# A nanobody on the helices of FlgN

The binder covers a helical surface of FlgN protein from Desulfuromonas thiophila, where leucines and alanines lie among polar and charged side chains. All structures and outcomes here are computed, and none is measured.

Target: MSDPLTEELQKTLQASLTRYLAMEALLQRLEAALAGPEEALPPLVVELSQAQRILEREEEPVAVLLQQGAALVQHPLARQRQAAMARVLELNRLLLPRINGMMALLSHELKELRDGRTGISGYRSTGASARRERITA

Starting nanobody: QVQLQESGGGLVQAGGSLRLSCAASGNISSINFMGWYRQAPGKEREFVAGIAGRRTYYADSVKGRFTISRDNAKNTVYLQMNSLKPEDTAVYYCAATEISADSSYWGQGTQVTVSS

A model of the two together, with the target as the first chain:
């Protein structure tokens, strides 16, 4: 038996848990891509950037809610959410420097190919894969 | 835009087995996570099992008895439930998530009843 307030809380915690589990899975796909073909990485980096914006937006009110209810942190979904969030934070810490380094390498290789063609010198790339090239402008 | 179709629930005696299925259709190319939640009468909803990429996740209460698997050709996730107990009686919900689009999808639920 549950009242309407308890049911709404469960839906909120369930959505939050699912978002962190999905983010963990995305980070694991990125980890695998770092060992695979270089061209597999950029689409996943776009997906990661989008997912990070979603998490920043959607999870702030959940954190506020959990701070306001001392008993809420004992809810099974809240405990599972906290564990998933901790795993995501650790994966971010370990993987982001590697991802950023590989993207910089890819951007450098693309710049060398463009500069080696016809002599058109372009610091201004129009593609998403040119993030590192923009810091030299 | 994603639809989830659940099947496989029902009545079973304690110690028995059931296999739940959740078929996903629609724009499924960016689904990151699929899994199962359950809610028993008078109890809070809880995570049961999930699969994302090559990694599977299980609640402690079902580890060793339940197995989640995925058939990528059919875009279907299965929950094999063995050694069922009356405490497993609940409505089981399939869920899927596309985190980059902030989209979560849910089935309508399927009843699992385990009699003693």

Numbering is sequential along each chain, not by an antibody scheme. Each mutant is made from, and compared with, the best design so far, called the reference. Substitutions are always in the binder.

## Threonine in place of Arg55, asparagine in place of Asp102

Problem: What follows from removing two charges?

Solution: Predicted affinity increases, making this mutant the reference. Thr55 gives up a salt bridge to target Glu24 and packing on target Gln28. Asn102 loses a salt bridge to target Arg57 but hydrogen-bonds to target Glu58, formerly a like-charged neighbor. Relieved repulsion may help, though neither substitution is isolated.

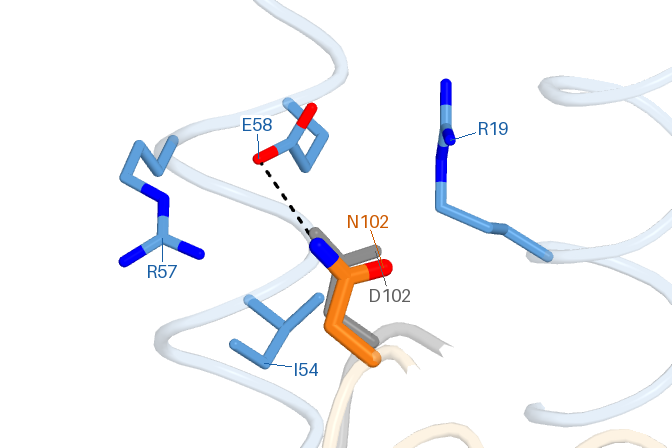
Asparagine (orange) in place of Asp102 (gray), with target Arg19, Ile54, Arg57 and Glu58 (blue). Here and below, any dashes link polar atoms that lie close in one sampled model; the text goes by what most predictions agree on, which may be fewer bonds.

## Glutamate in place of Ser29, methionine in place of Thr55 and Ser100

Problem: Do longer side chains suit all three loops?

Solution: Predicted affinity decreases sharply. Ser29 had a backbone hydrogen bond to target Arg29, while the other two only grazed the target. The mutant has no reliable placement, leaving the cause unclear.

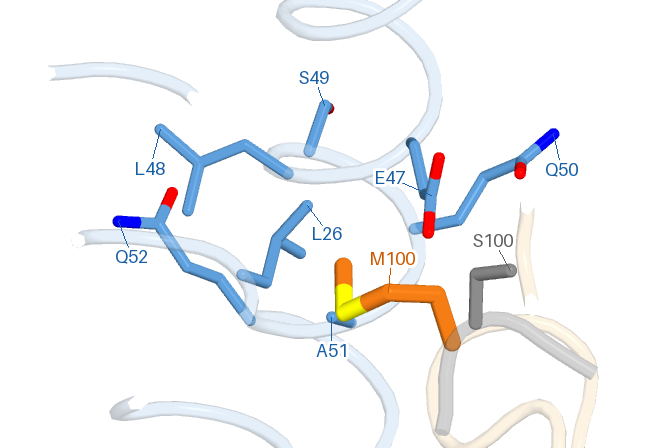
Methionine in place of Ser100, overlaid on the earlier pose near target Glu47 and Ala51.

## Isoleucine in place of Ser30, lysine in place of Ala52

Problem: Can CDR1 and CDR2 take more bulk?

Solution: This is a far poorer predicted binder, with no dependable pose. Ser30 lay near target Arg29 and Glu47, and Ala52 near target Leu21 and Ala25. That nonpolar patch may disfavor lysine.

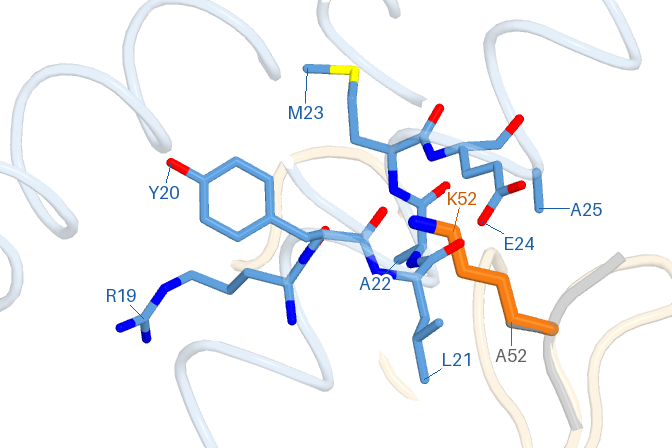
Lysine in place of Ala52, overlaid on the earlier pose near target Leu21 and Ala25.

## Tyrosine in place of Arg54, arginine in place of Tyr57

Problem: What if these CDR2 side chains trade places?

Solution: Predicted affinity decreases greatly, and the pose becomes uncertain. Arg54 only brushed target Gln28 and Tyr57 had no lasting contact, so the contacts explain little.

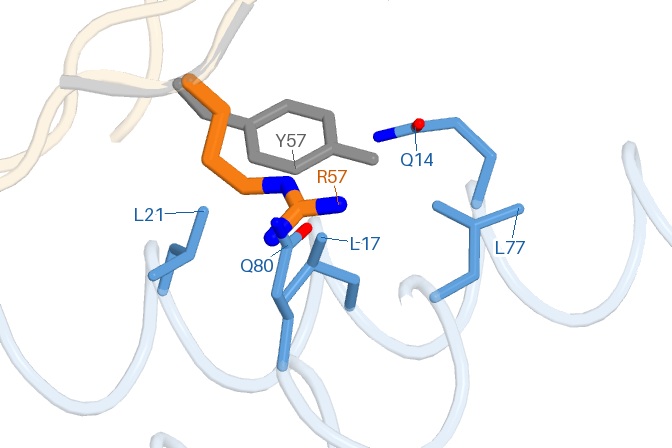
Arginine in place of Tyr57, overlaid on the earlier pose near target Leu17 and Leu21.

## Lysine in place of Arg54, tyrosine in place of Asn102

Problem: How does this CDR2 and CDR3 pair fare?

Solution: The mutant is a poorer predicted binder. The pose shifts, and Lys54 makes no stable contact. Tyr102 lacks asparagine's packing on target Ile54 and hydrogen bond to target Glu58. Either substitution could contribute.

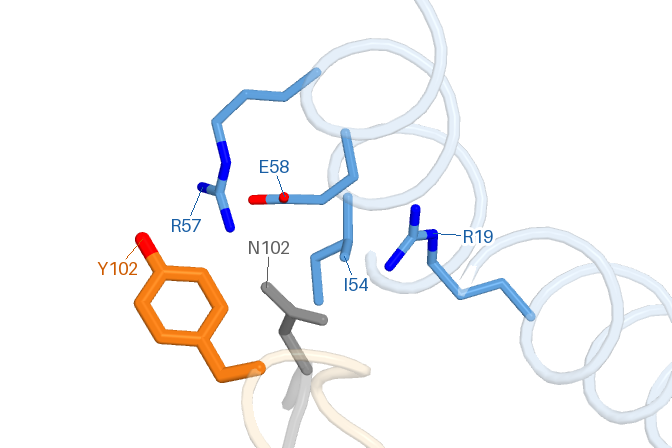
Tyrosine in place of Asn102, with target Ile54, Arg57 and Glu58.

## Aspartate in place of Tyr57

Problem: Does an acid suit this CDR2 position?

Solution: Predicted affinity decreases steeply, and no trustworthy pose emerges. Tyr57 had no persistent contact to lose, so the cost may lie in placing charge near target Leu17.

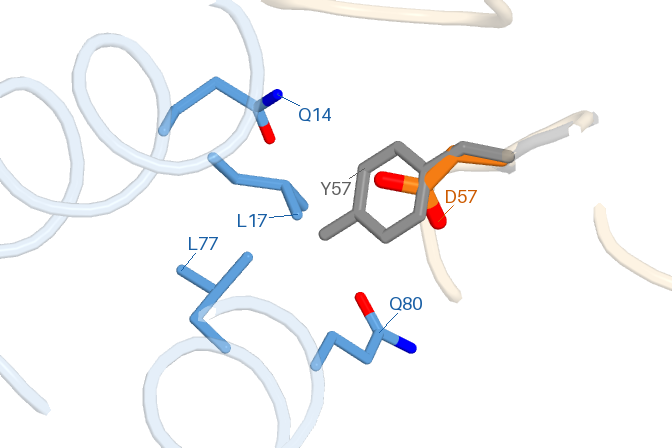
Aspartate in place of Tyr57, overlaid on the earlier pose near target Leu17 and Leu77.

## Leucine in place of Tyr57, glutamine in place of Ile99

Problem: What do these CDR2 and CDR3 substitutions do together?

Solution: They give a much poorer predicted binder. The pose moves, and neither new residue holds a contact. Ile99 had packed on target Arg19, Ala22 and Ala51, a patch probably less suited to a polar amide.

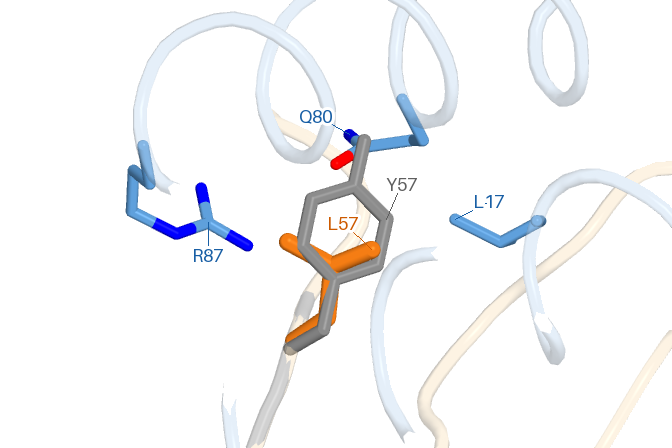
Leucine in place of Tyr57, the old binder overlaid on the new pose, near target Leu17 and Gln80.

## Leucine in place of Tyr57

Problem: What does this substitution do alone?

Solution: Predicted affinity increases greatly, and the mutant becomes the reference. Unlike tyrosine, Leu57 packs against target Leu17 and Leu21, plausibly burying nonpolar surface. Binder Ser100 also gains packing on target Ala51. The comparison implicates Gln99 in the previous loss.

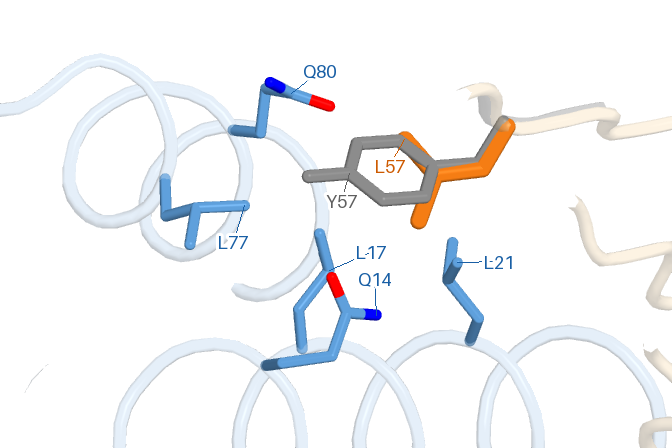
Leucine in place of Tyr57, with target Leu17 and Leu21.

## Tryptophan in place of Asn32, serine in place of Phe33

Problem: Can CDR1's aromatic bulk move one position?

Solution: The result is a far poorer predicted binder with an unresolved pose. Asn32 had rested on target Ala22, and Phe33 on target Thr18 and Leu21. Tryptophan may crowd one site, or serine underfill the other.

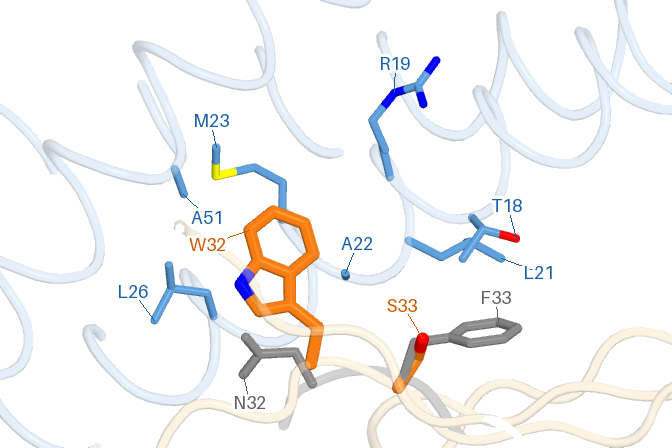
Tryptophan in place of Asn32 and serine in place of Phe33, overlaid on the earlier pose near target Thr18 and Ala22.

## Methionine in place of Ser30, isoleucine in place of Phe33, lysine in place of Arg54

Problem: How do CDR1 and CDR2 take this trio?

Solution: Predicted affinity decreases sharply, without a credible pose. Methionine's side chain cannot reproduce Ser30's hydrogen bond to target Glu47, and isoleucine removes the ring from target Thr18 and Leu21. Individual effects remain unknown.

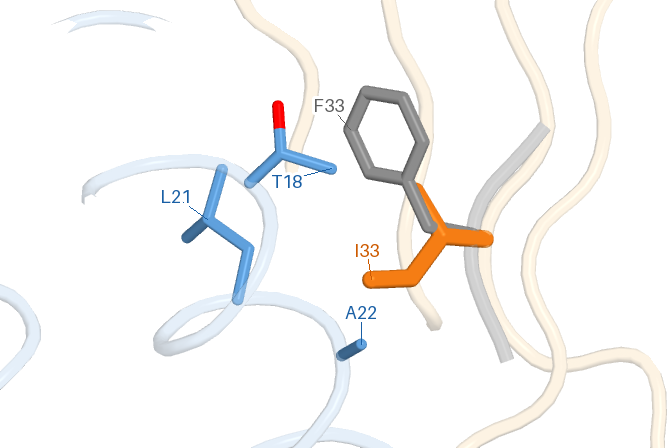
Isoleucine in place of Phe33, overlaid on the earlier pose near target Thr18 and Leu21.

## Lysine in place of Arg54

Problem: Are these two cations interchangeable in CDR2?

Solution: Predicted affinity decreases. Lys54 makes a backbone hydrogen bond to target Gln28, which arginine only skimmed. However, binder Ser100 and Asn102 lose packing on target Ala51 and Glu58, respectively, which may outweigh it.

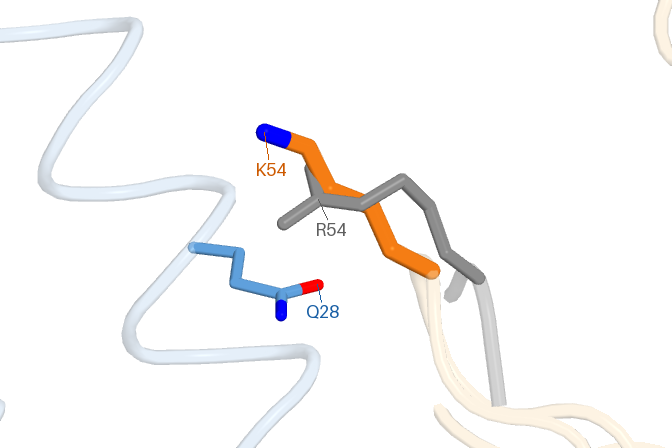
Lysine in place of Arg54, with target Gln28.

## Serine in place of Gly53

Problem: Is a small side chain welcome here in CDR2?

Solution: This mutant is a poorer predicted binder. Gly53 grazed target Ala25 and Gln28. Ser53 packs on target Arg29, but the pose shifts and CDR1 loses hydrogen bonds to target Arg29 and Glu47. The original fit may need glycine's compactness.

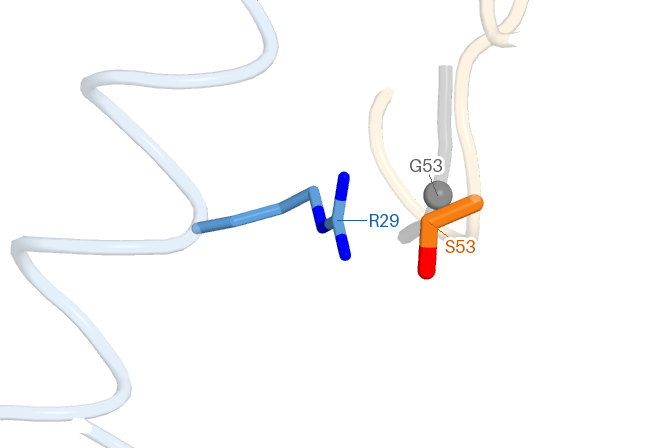
Serine in place of Gly53, the old binder overlaid on the new pose, near target Arg29.

## Glycine in place of Asn32, glutamate in place of Gly53, lysine in place of Ser100

Problem: What comes of one trimmed side chain and two new charges?

Solution: Predicted affinity decreases greatly. Glu53 forms a salt bridge with target Arg29, but Gly32 leaves target Ala22, and Lys100 keeps target Glu47 while losing target Ala51. The pose shifts, again breaking both CDR1 hydrogen bonds.

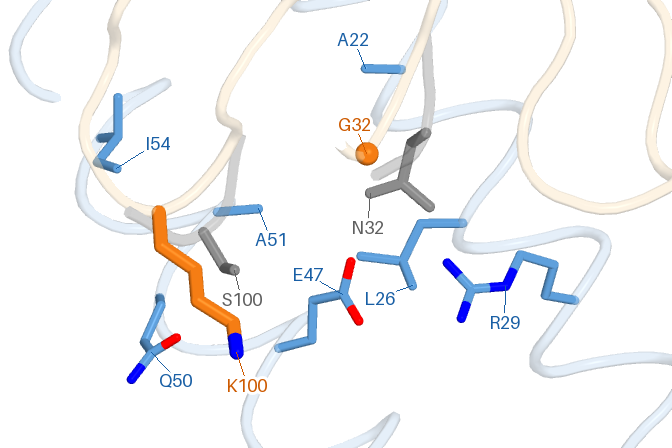
Lysine in place of Ser100 and glycine in place of Asn32, with target Ala22 and Glu47.

## Serine in place of Arg54, phenylalanine in place of Ser100

Problem: What if CDR2 loses bulk and CDR3 gains it?

Solution: A much poorer predicted binder results. Ser54 loses touch with the target. Phe100 adds packing on target Gln50 and Ile54, yet the binder shifts and CDR1's hydrogen bonds disappear. Local gains apparently cannot compensate.

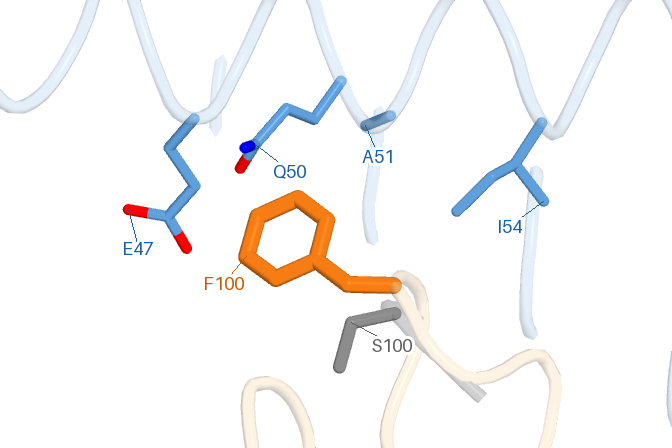
Phenylalanine in place of Ser100, the old binder overlaid on the new pose, near target Glu47, Gln50 and Ile54.

## Tyrosine in place of Phe33 and Thr97, isoleucine in place of Thr56

Problem: What does a larger residue in each loop do?

Solution: Predicted affinity increases, giving a new reference. Tyr97 extends threonine's packing on target Thr18 to target Arg19 and Ala22. Tyr33 keeps target Thr18 but loses target Leu21, and position 56 still makes no lasting contact. Binder Thr55 gains a hydrogen bond to target Glu24. Tyr97's wider coverage may help, but is not isolated.

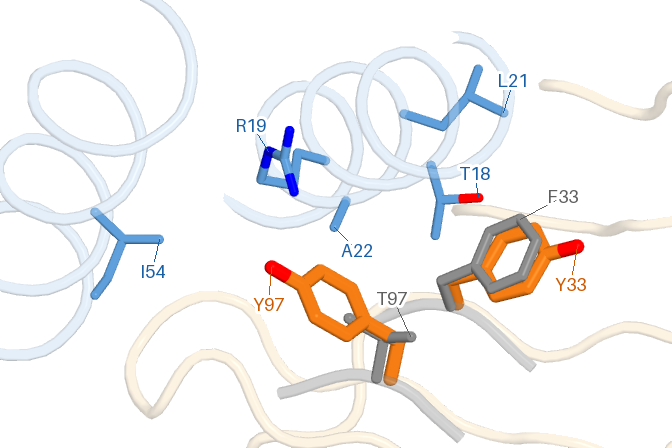
Tyrosine in place of Thr97 and Phe33, with target Thr18, Arg19 and Ala22.

## Glycine in place of Tyr97

Problem: What happens without this CDR3 side chain?

Solution: Predicted affinity decreases steeply. Gly97 scarcely reaches target Thr18 and Ala22, loses target Arg19, and the pose moves. The ring's packing, or glycine's added flexibility, could explain this.

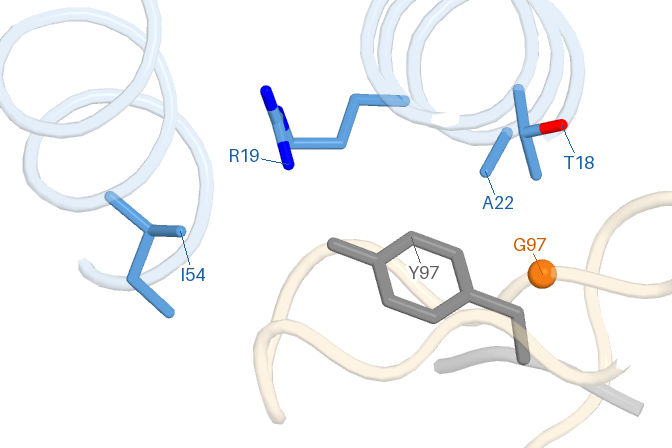
Glycine in place of Tyr97, with target Thr18, Arg19 and Ala22.

## Proline in place of Ala52

Problem: How does CDR2 respond to a rigid residue?

Solution: The mutant is a poorer predicted binder. Both residues pack on target Leu21, but binder Thr55 loses that contact and binder Ser30 its hydrogen bond to target Glu47, which binder Asn32 takes up. Proline may distort the loop.

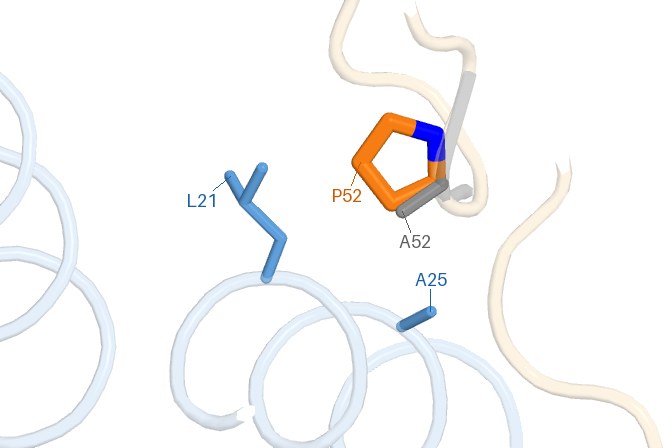
Proline in place of Ala52, with target Leu21 and Ala25.

## What the target wants

The best design carries Tyr33, Thr55, Ile56, Leu57, Tyr97 and Asn102. It is a far better predicted binder than the start, with a confidently modelled interface.

Final nanobody: QVQLQESGGGLVQAGGSLRLSCAASGNISSINYMGWYRQAPGKEREFVAGIAGRTILYADSVKGRFTISRDNAKNTVYLQMNSLKPEDTAVYYCAAYEISANSSYWGQGTQVTVSS

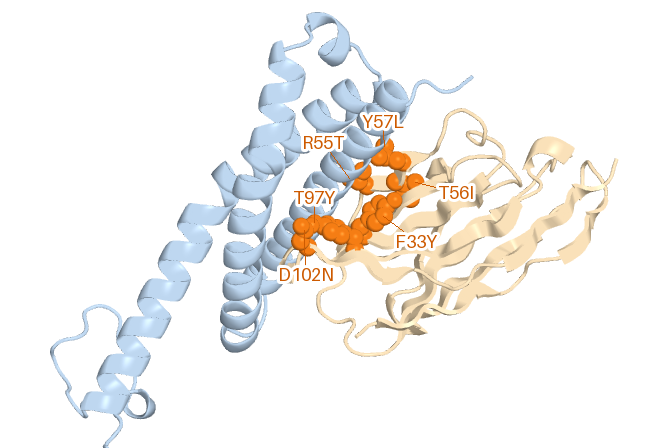
The final complex, with the target pale blue, the binder pale orange and substituted side chains as orange spheres.

The predictions favor nonpolar packing along the helices: binder Leu57 on target Leu17 and Leu21, binder Tyr97 over target Thr18, Arg19 and Ala22, and binder Ile99 between target Ala22 and Ile54. An aromatic at binder position 33 covers target Thr18.

Around this core, they favor compact polar residues: binder Ser30 and Ser100 at target Glu47, binder Thr55 at target Glu24, and neutral binder Asn102 near target Glu58. Binder Arg54, which finally forms a salt bridge with target Glu31, is preferred to lysine.

They disfavor charge at binder position 57, glutamine at 99, glycine at 97, and enlarging Ala52 or Gly53. Bulk at 30, 32 and 100 is suspect, though tested only in combinations. New contacts that displace CDR1 consistently accompany lower predicted affinity.